The target is the DUF7282 domain-containing protein from Zhengella mangrovi.

Target sequence: MMKMIASAAAITLLSAVPALAQGEANYTPSIDVANAKVEGNRITGVGVQINRTGYLVVHNDGAGAAPNSIGNIRIDPGETMDLSIDLTGDIGANPVLMLHYETNDNTTYDFGPGSTDVDTPVMNGDKPVVVPLKTGM

Starting binder: QNPIIPKEELERFLKHLLIELEGMIDVRSPEAALKVVRSMRAYMKSFKEAFKEEEDSEEYVEMVEEFLRILERIERELEEELRREQAQ

The two are predicted to dock like this:
Amino acid sequence: MMKMIASAAAITLLSAVPALAQGEANYTPSIDVANAKVEGNRITGVGVQINRTGYLVVHNDGAGAAPNSIGNIRIDPGETMDLSIDLTGDIGANPVLMLHYETNDNTTYDFGPGSTDVDTPVMNGDKPVVVPLKTGM
Amino acid sequence: QNPIIPKEELERFLKHLLIELEGMIDVRSPEAALKVVRSMRAYMKSFKEAFKEEEDSEEYVEMVEEFLRILERIERELEEELRREQAQ
């Protein structure tokens, strides 16, 4: 019955009858770097989950430290796998990935004097969703 | 032409920035965390100077100055932690 949902291409396997629609409605925000790689001026292979439109943001420990960044990409609600992010600066020895919500319904990650855009850190419990990326350095 | 952001939005921005900073410090060594705090202090000093150019900005400047004092305290704590680690 429910195990035979053939058109569940976005969701590969389901085991419980009423869980299909509920599973997509409540994504706990997270960043998965198990398959992530730094390839030249890009990070590839990043997995994310988010429950509202937001951004995956790359920080280093220098000029790209918060509130600045060295890369970001807009992400839609749900699960996204194998995500790539172009870098606009040197990744450094201590990069981190972070999630932010889009708060002003625009397509840019932006804040400053004269700006009306204010991004909100994505939280898991009382902690922001931040994951270090190992560069082997 | 550009309006000064509402005071409530600056307050929200500064609160969110502290949350982000805490998260970044939690996942980094004291040495790396110190670089982040110093970079953020430099940014916020420039941010404060931008508000000084605006009319009726005294309260905004005071809010940023309070934030800078918090960053200075965090920097001192990280420097002490680094010294303790280097003495080991």

All structures and binding effects here were predicted, and none was measured.

## Variant 1

The first changes to the binder were R12->Y, M40->L and Y43->R. R12 had no steady contact, while M40 rested on target A66 and Y43 on target P67 and N68. The set was computed to be unfavorable. No reliable pose emerged, so the cause stayed unclear.

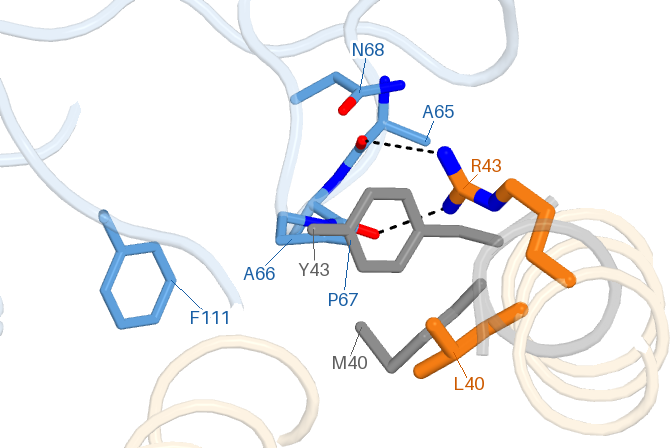
Y43->R and M40->L near target A66, P67 and N68, with old side chains gray, new ones orange and target residues blue. Dashes in these pictures mark polar contacts in a single prediction; the text follows the consensus of the predictions, so the two can differ.

## Variant 2

H16->I replaced a histidine lying against target T120 and P121. It was computed to be favorable and became the parent. In a shifted pose, I16 packed on target F111 and P121, and binder L17 also reached F111. A nonpolar side chain probably suited these two rings better in this setting.

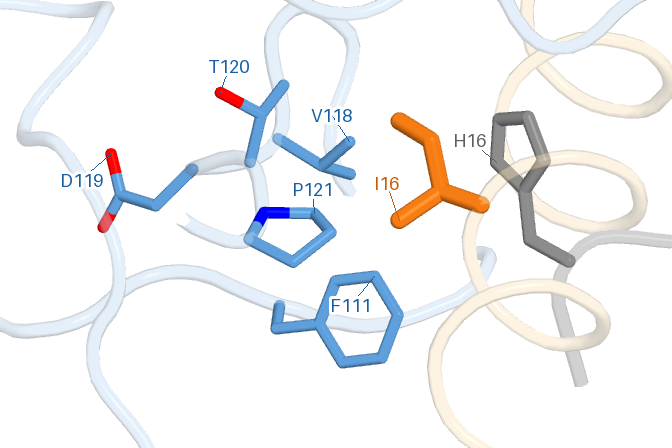
H16->I beside target F111, T120 and P121.

## Variant 3

I19->G and M24->H altered residues that covered target M123 and P128, and target H59 and A66, respectively. Together they were computed to be unfavorable. The binder shifted, G19 only grazed P128, and H24 kept just H59. Lost hydrophobic packing was a likely cause, though glycine also tends to destabilize helices.

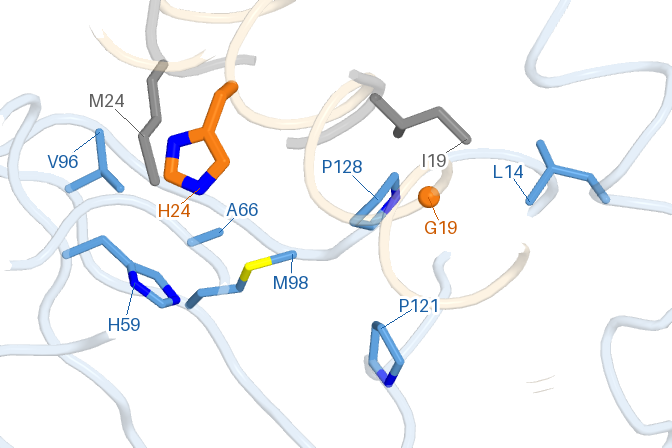
M24->H and I19->G near target H59, A66 and P128.

## Variant 4

R28->M came with A32->P. R28 had hydrogen-bonded to the backbone of target N60 and N94 and touched V96, while A32 sat on N94. The pair was computed to be favorable and carried forward. M28 made only light contacts, but P32 lay against target D61 as well as N94. Proline may have steadied the start of the second helix, though neither change was tested alone.

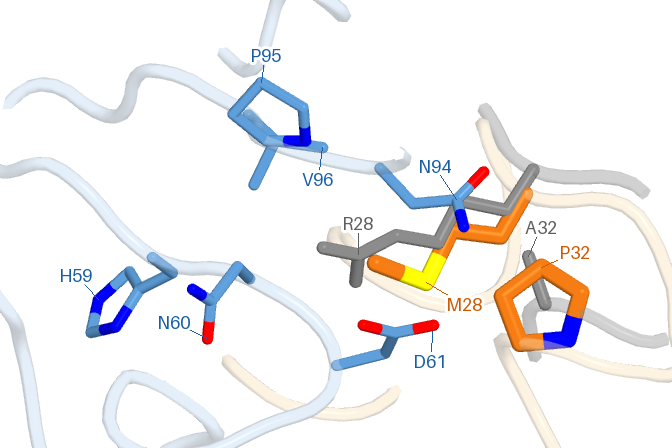
R28->M and A32->P among target N60, D61, N94 and V96.

## Variant 5

This variant combined R12->K, F13->L and E20->Q. In the parent, R12 hydrogen-bonded to the target's V118 backbone, F13 covered its F111, G112 and P113, and E20 met its M98 and H100. The result was computed to be strongly unfavorable. K12 lost steady contact, L13 moved to V118, and Q20 added target P121. Giving up the ring's packing or the glutamate's charge could have been costly.

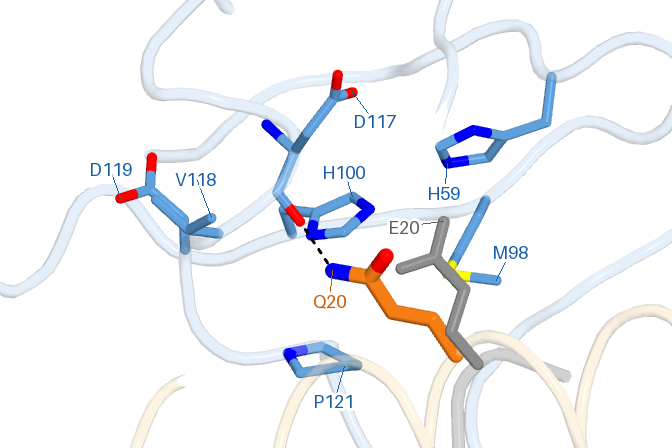
E20->Q beside target M98, H100 and P121.

## Variant 6

I5->Y changed a residue resting on target G114, and G23->V one that skimmed target P128 and V130. The computed effect was very unfavorable. Both new side chains gained contacts, Y5 with target P113 and V23 with target M98, but binder I16 and I19 lost packing. Bulk at position 23 may have held the first helix away from the surface.

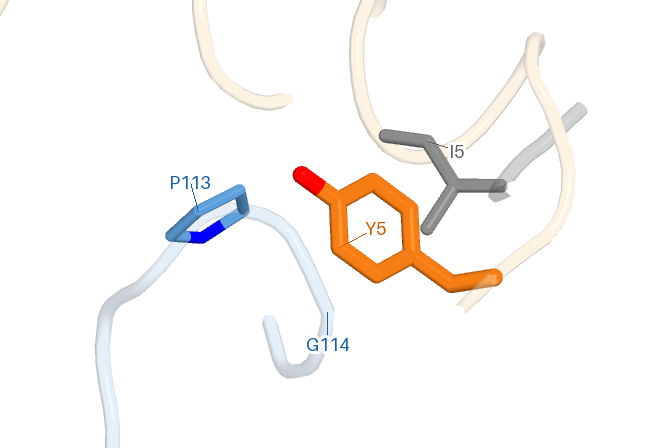
I5->Y next to target P113 and G114.

## Variant 7

F13->Y added a hydroxyl to the ring on target F111, G112 and P113. This alone was computed to be highly unfavorable. Y13 retained only F111, and binder M24 came off target A66. The hydroxyl probably fitted poorly where the ring had met the loop.

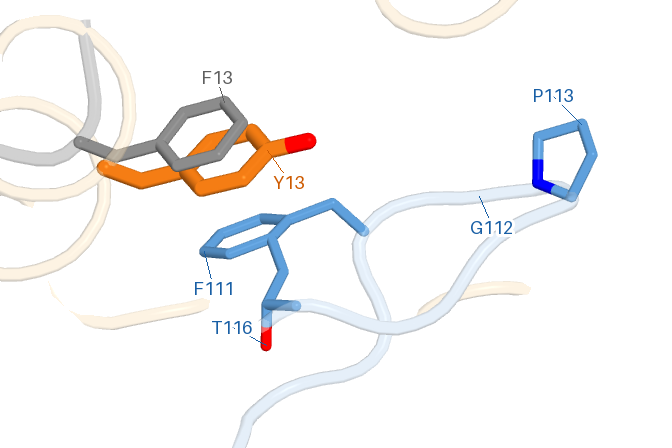
F13->Y against target F111, G112 and P113.

## Variant 8

Next came E20->K and Y43->F, where E20 had touched target M98 and H100, and Y43 target P67 and P113. They were computed to be unfavorable by a wide margin. In a shifted pose, K20 hydrogen-bonded to target Y109, while F43 traded both prolines for target A65. A positive charge beside M98 may have been poorly tolerated, or the lost proline packing may have mattered.

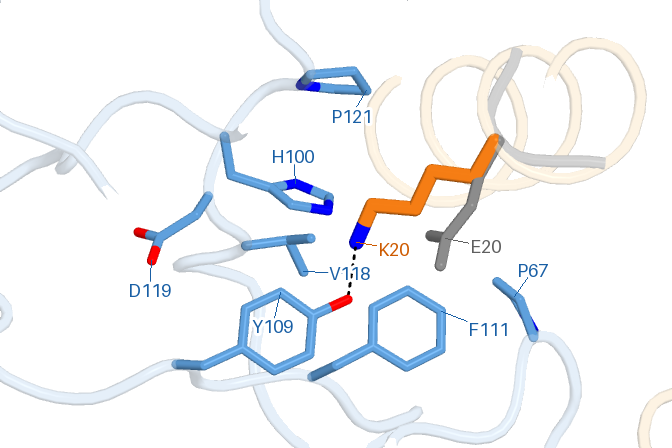
E20->K near target H100, Y109 and P121.

## Variant 9

R12->K by itself replaced the arginine bonded to the target's V118 backbone. It was computed to be about neutral, and the parent stayed. K12 had no steady partner, so that hydrogen bond seemed dispensable. This pointed to F13->L, E20->Q or both as the problem in variant 5.

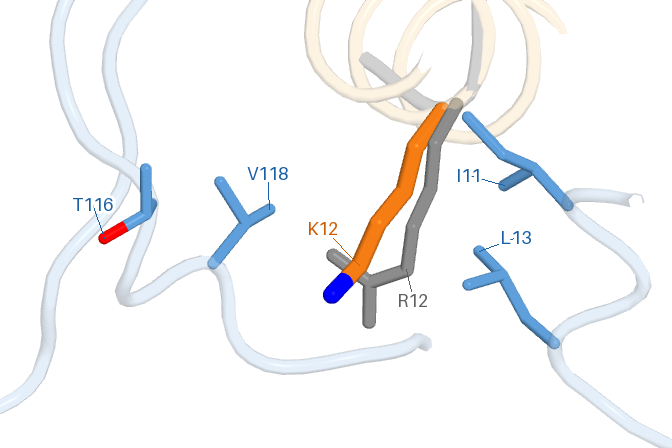
R12->K near target T116 and V118.

## Variant 10

I16->N, M40->R and Y43->P were made together. On the target, I16 had contacted F111, V118 and P121, M40 had contacted A66, and Y43 had contacted P67 and P113. The trio was computed to be strongly unfavorable. N16 kept only P121, R40 hardly reached A66, and P43 moved to A65. Thinner nonpolar packing and a proline within the second helix were both plausible causes.

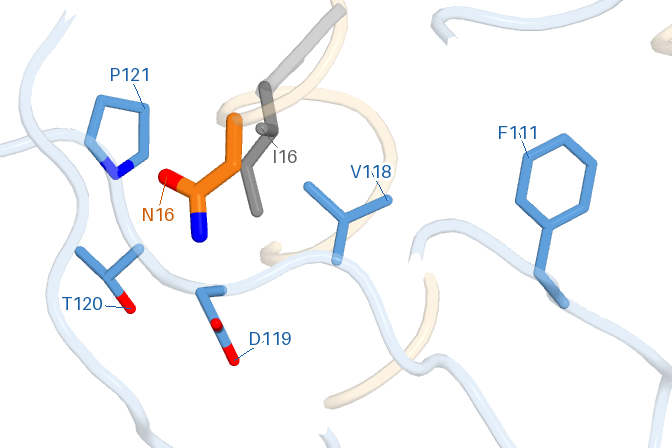
I16->N beside target F111, V118 and P121.

## Variant 11

The changes were F13->R, E20->W and E62->R. F13 had lain on target F111 through P113, E20 had met target M98 and H100, and E62 had no steady contact. Computed to be favorable, this variant became the parent.

The binder settled into a different pose. W20 hydrogen-bonded to target H59 and packed on H59, A66, P67, M98 and F111. R13 formed a salt bridge with target D117 and hydrogen bonds with G114 and T116, while R62 remained without a partner. The indole probably filled a largely nonpolar hollow as the arginine engaged the polar loop, but their shares could not be separated.

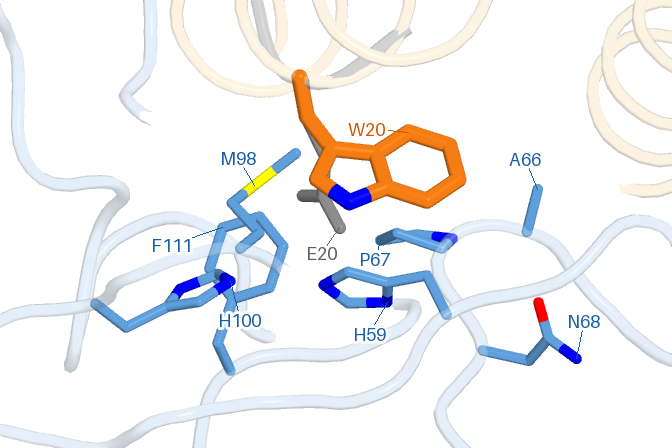
E20->W among target H59, A66, P67, M98 and F111.

## Variant 12

R13->F replaced the arginine paired with target D117, and E22->L a residue without steady contacts. The outcome was computed to be very unfavorable. The pose moved, leaving F13 brushing target G114 and S115, and L22 brushing target I5 and L14. With W20 present, position 13 apparently needed its polar interactions, although E22->L may have contributed.

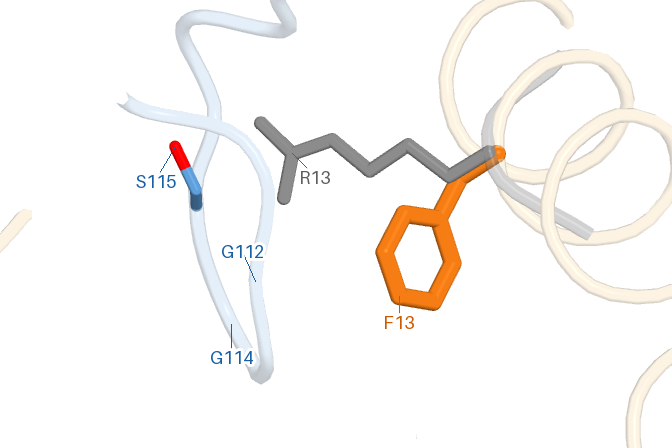
R13->F near target G114 and S115.

## Variant 13

K35->R, V37->L and M40->V all fell in the second helix. K35 had a salt bridge to target D61, V37 had no steady contact, and M40 lay on target A66. The combination was computed to be favorable and became the parent. R35 and V40 kept the same partners, L37 gained none, and binder M24 and M28 picked up target N60. The helices may have seated slightly differently, but the contacts did not single out a cause.

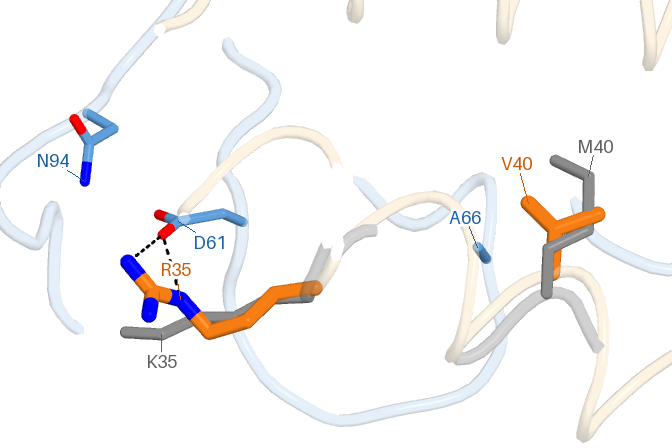
K35->R and M40->V beside target D61 and A66.

## Variant 14

I16->H restored the starting residue where isoleucine now touched target F111, T116 and T120. The computed effect was negligible, and the parent was retained. H16 contacted only T120. Isoleucine's earlier advantage seemed to depend on context, perhaps because W20 now covered F111.

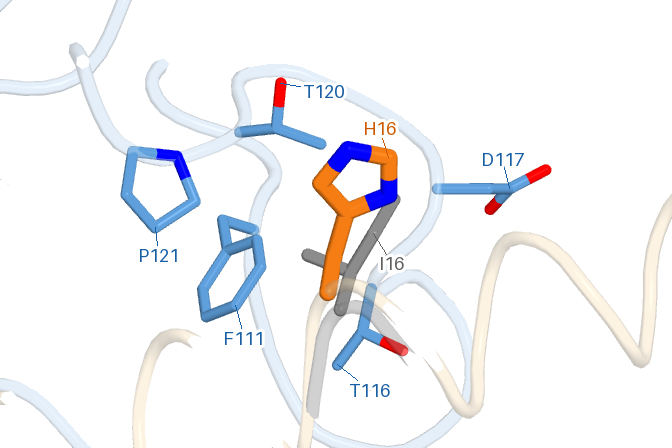
I16->H near target F111, T116 and T120.

## Variant 15

E9->W removed a negative charge near target D117, while I19->V shortened the residue on target M123 and P128. The pair was computed to make little difference and was not kept. W9 found no steady contact, and V19 held both partners. A smaller aliphatic group seemed sufficient at 19, and removing the like charge brought no evident gain.

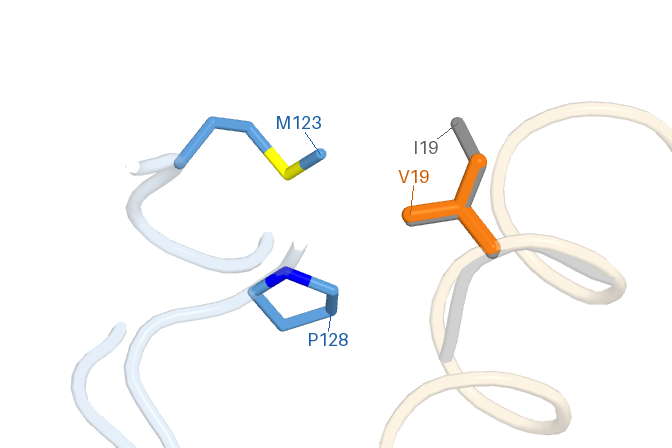
I19->V against target M123 and P128.

## Variant 16

This variant carried I19->M, V27->R and S39->T. I19 had packed on target M123 and P128, V27 on target V96, V130 and P132, and S39 lightly on target G62, G64 and A66. It was computed to be highly unfavorable, with no dependable pose. Arginine on the nonpolar patch under position 27 was a reasonable suspect, but no contacts could confirm it.

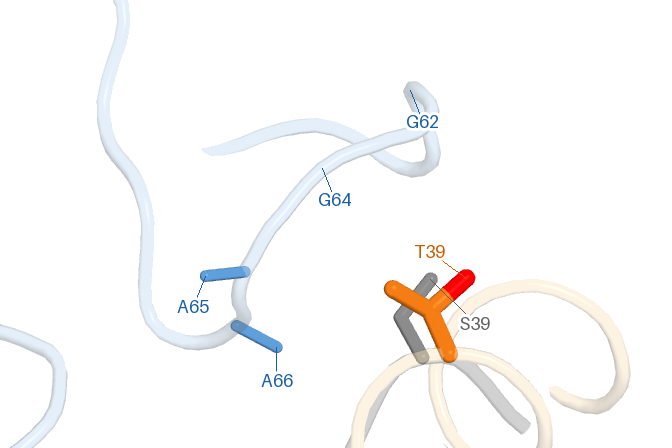
S39->T near target G62, G64 and A66.

## Variant 17

G23->E was paired with M28->Q. G23 had just reached target P128 and V130, and M28 had rested on target N60, D61 and V96. These changes were computed to be strongly unfavorable. E23 pressed on P128 and V130, Q28 made only faint contacts, and binder V27 lost V130 as the pose shifted. As in variant 6, a side chain at 23 may have crowded the surface, though it was again not the only change.

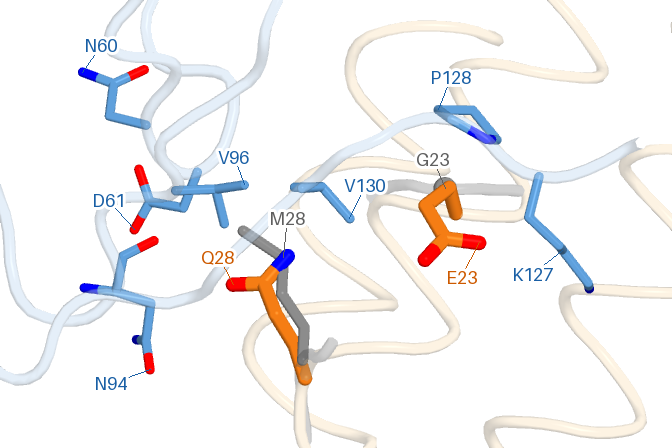
M28->Q and G23->E near target N60, V96, P128 and V130.

## What the predictions favor

Variant 13 was the best design, computed to be far more favorable than the start and modelled with a confident interface. It carried F13->R, H16->I, E20->W, R28->M, A32->P, K35->R, V37->L, M40->V and E62->R.

Final binder: QNPIIPKEELERRLKILLIWLEGMIDVMSPEPALRVLRSVRAYMKSFKEAFKEEEDSEEYVRMVEEFLRILERIERELEEELRREQAQ

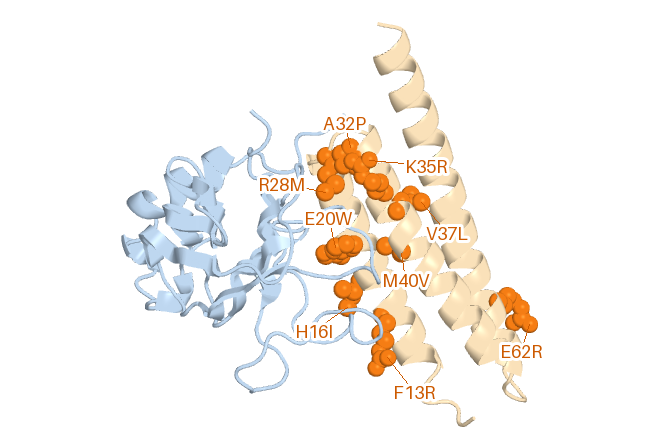
The final complex, with the target pale blue, the binder pale orange and side chains that differ from the start as orange spheres.

The predictions favored a large aromatic at binder position 20, between target H59, P67, M98 and F111, together with arginine at 13 facing target D117. Around these, they favored nonpolar residues: an aliphatic at 19 on target M123 and P128, methionine at 24 on target H59 and V96, and valine at 27 on target V96, V130 and P132. The best design also set M28, P32 and a positive residue at 35 around target D61, with V40 on target A66 and Y43 on target P113. Position 16 accepted isoleucine or histidine once W20 was present.

The predictions argued against a side chain at 23, glycine at 19, polar or charged replacements at 24 and 27, replacing Y43, and phenylalanine at 13 alongside W20. Those warnings came from combined changes, so each remained tentative.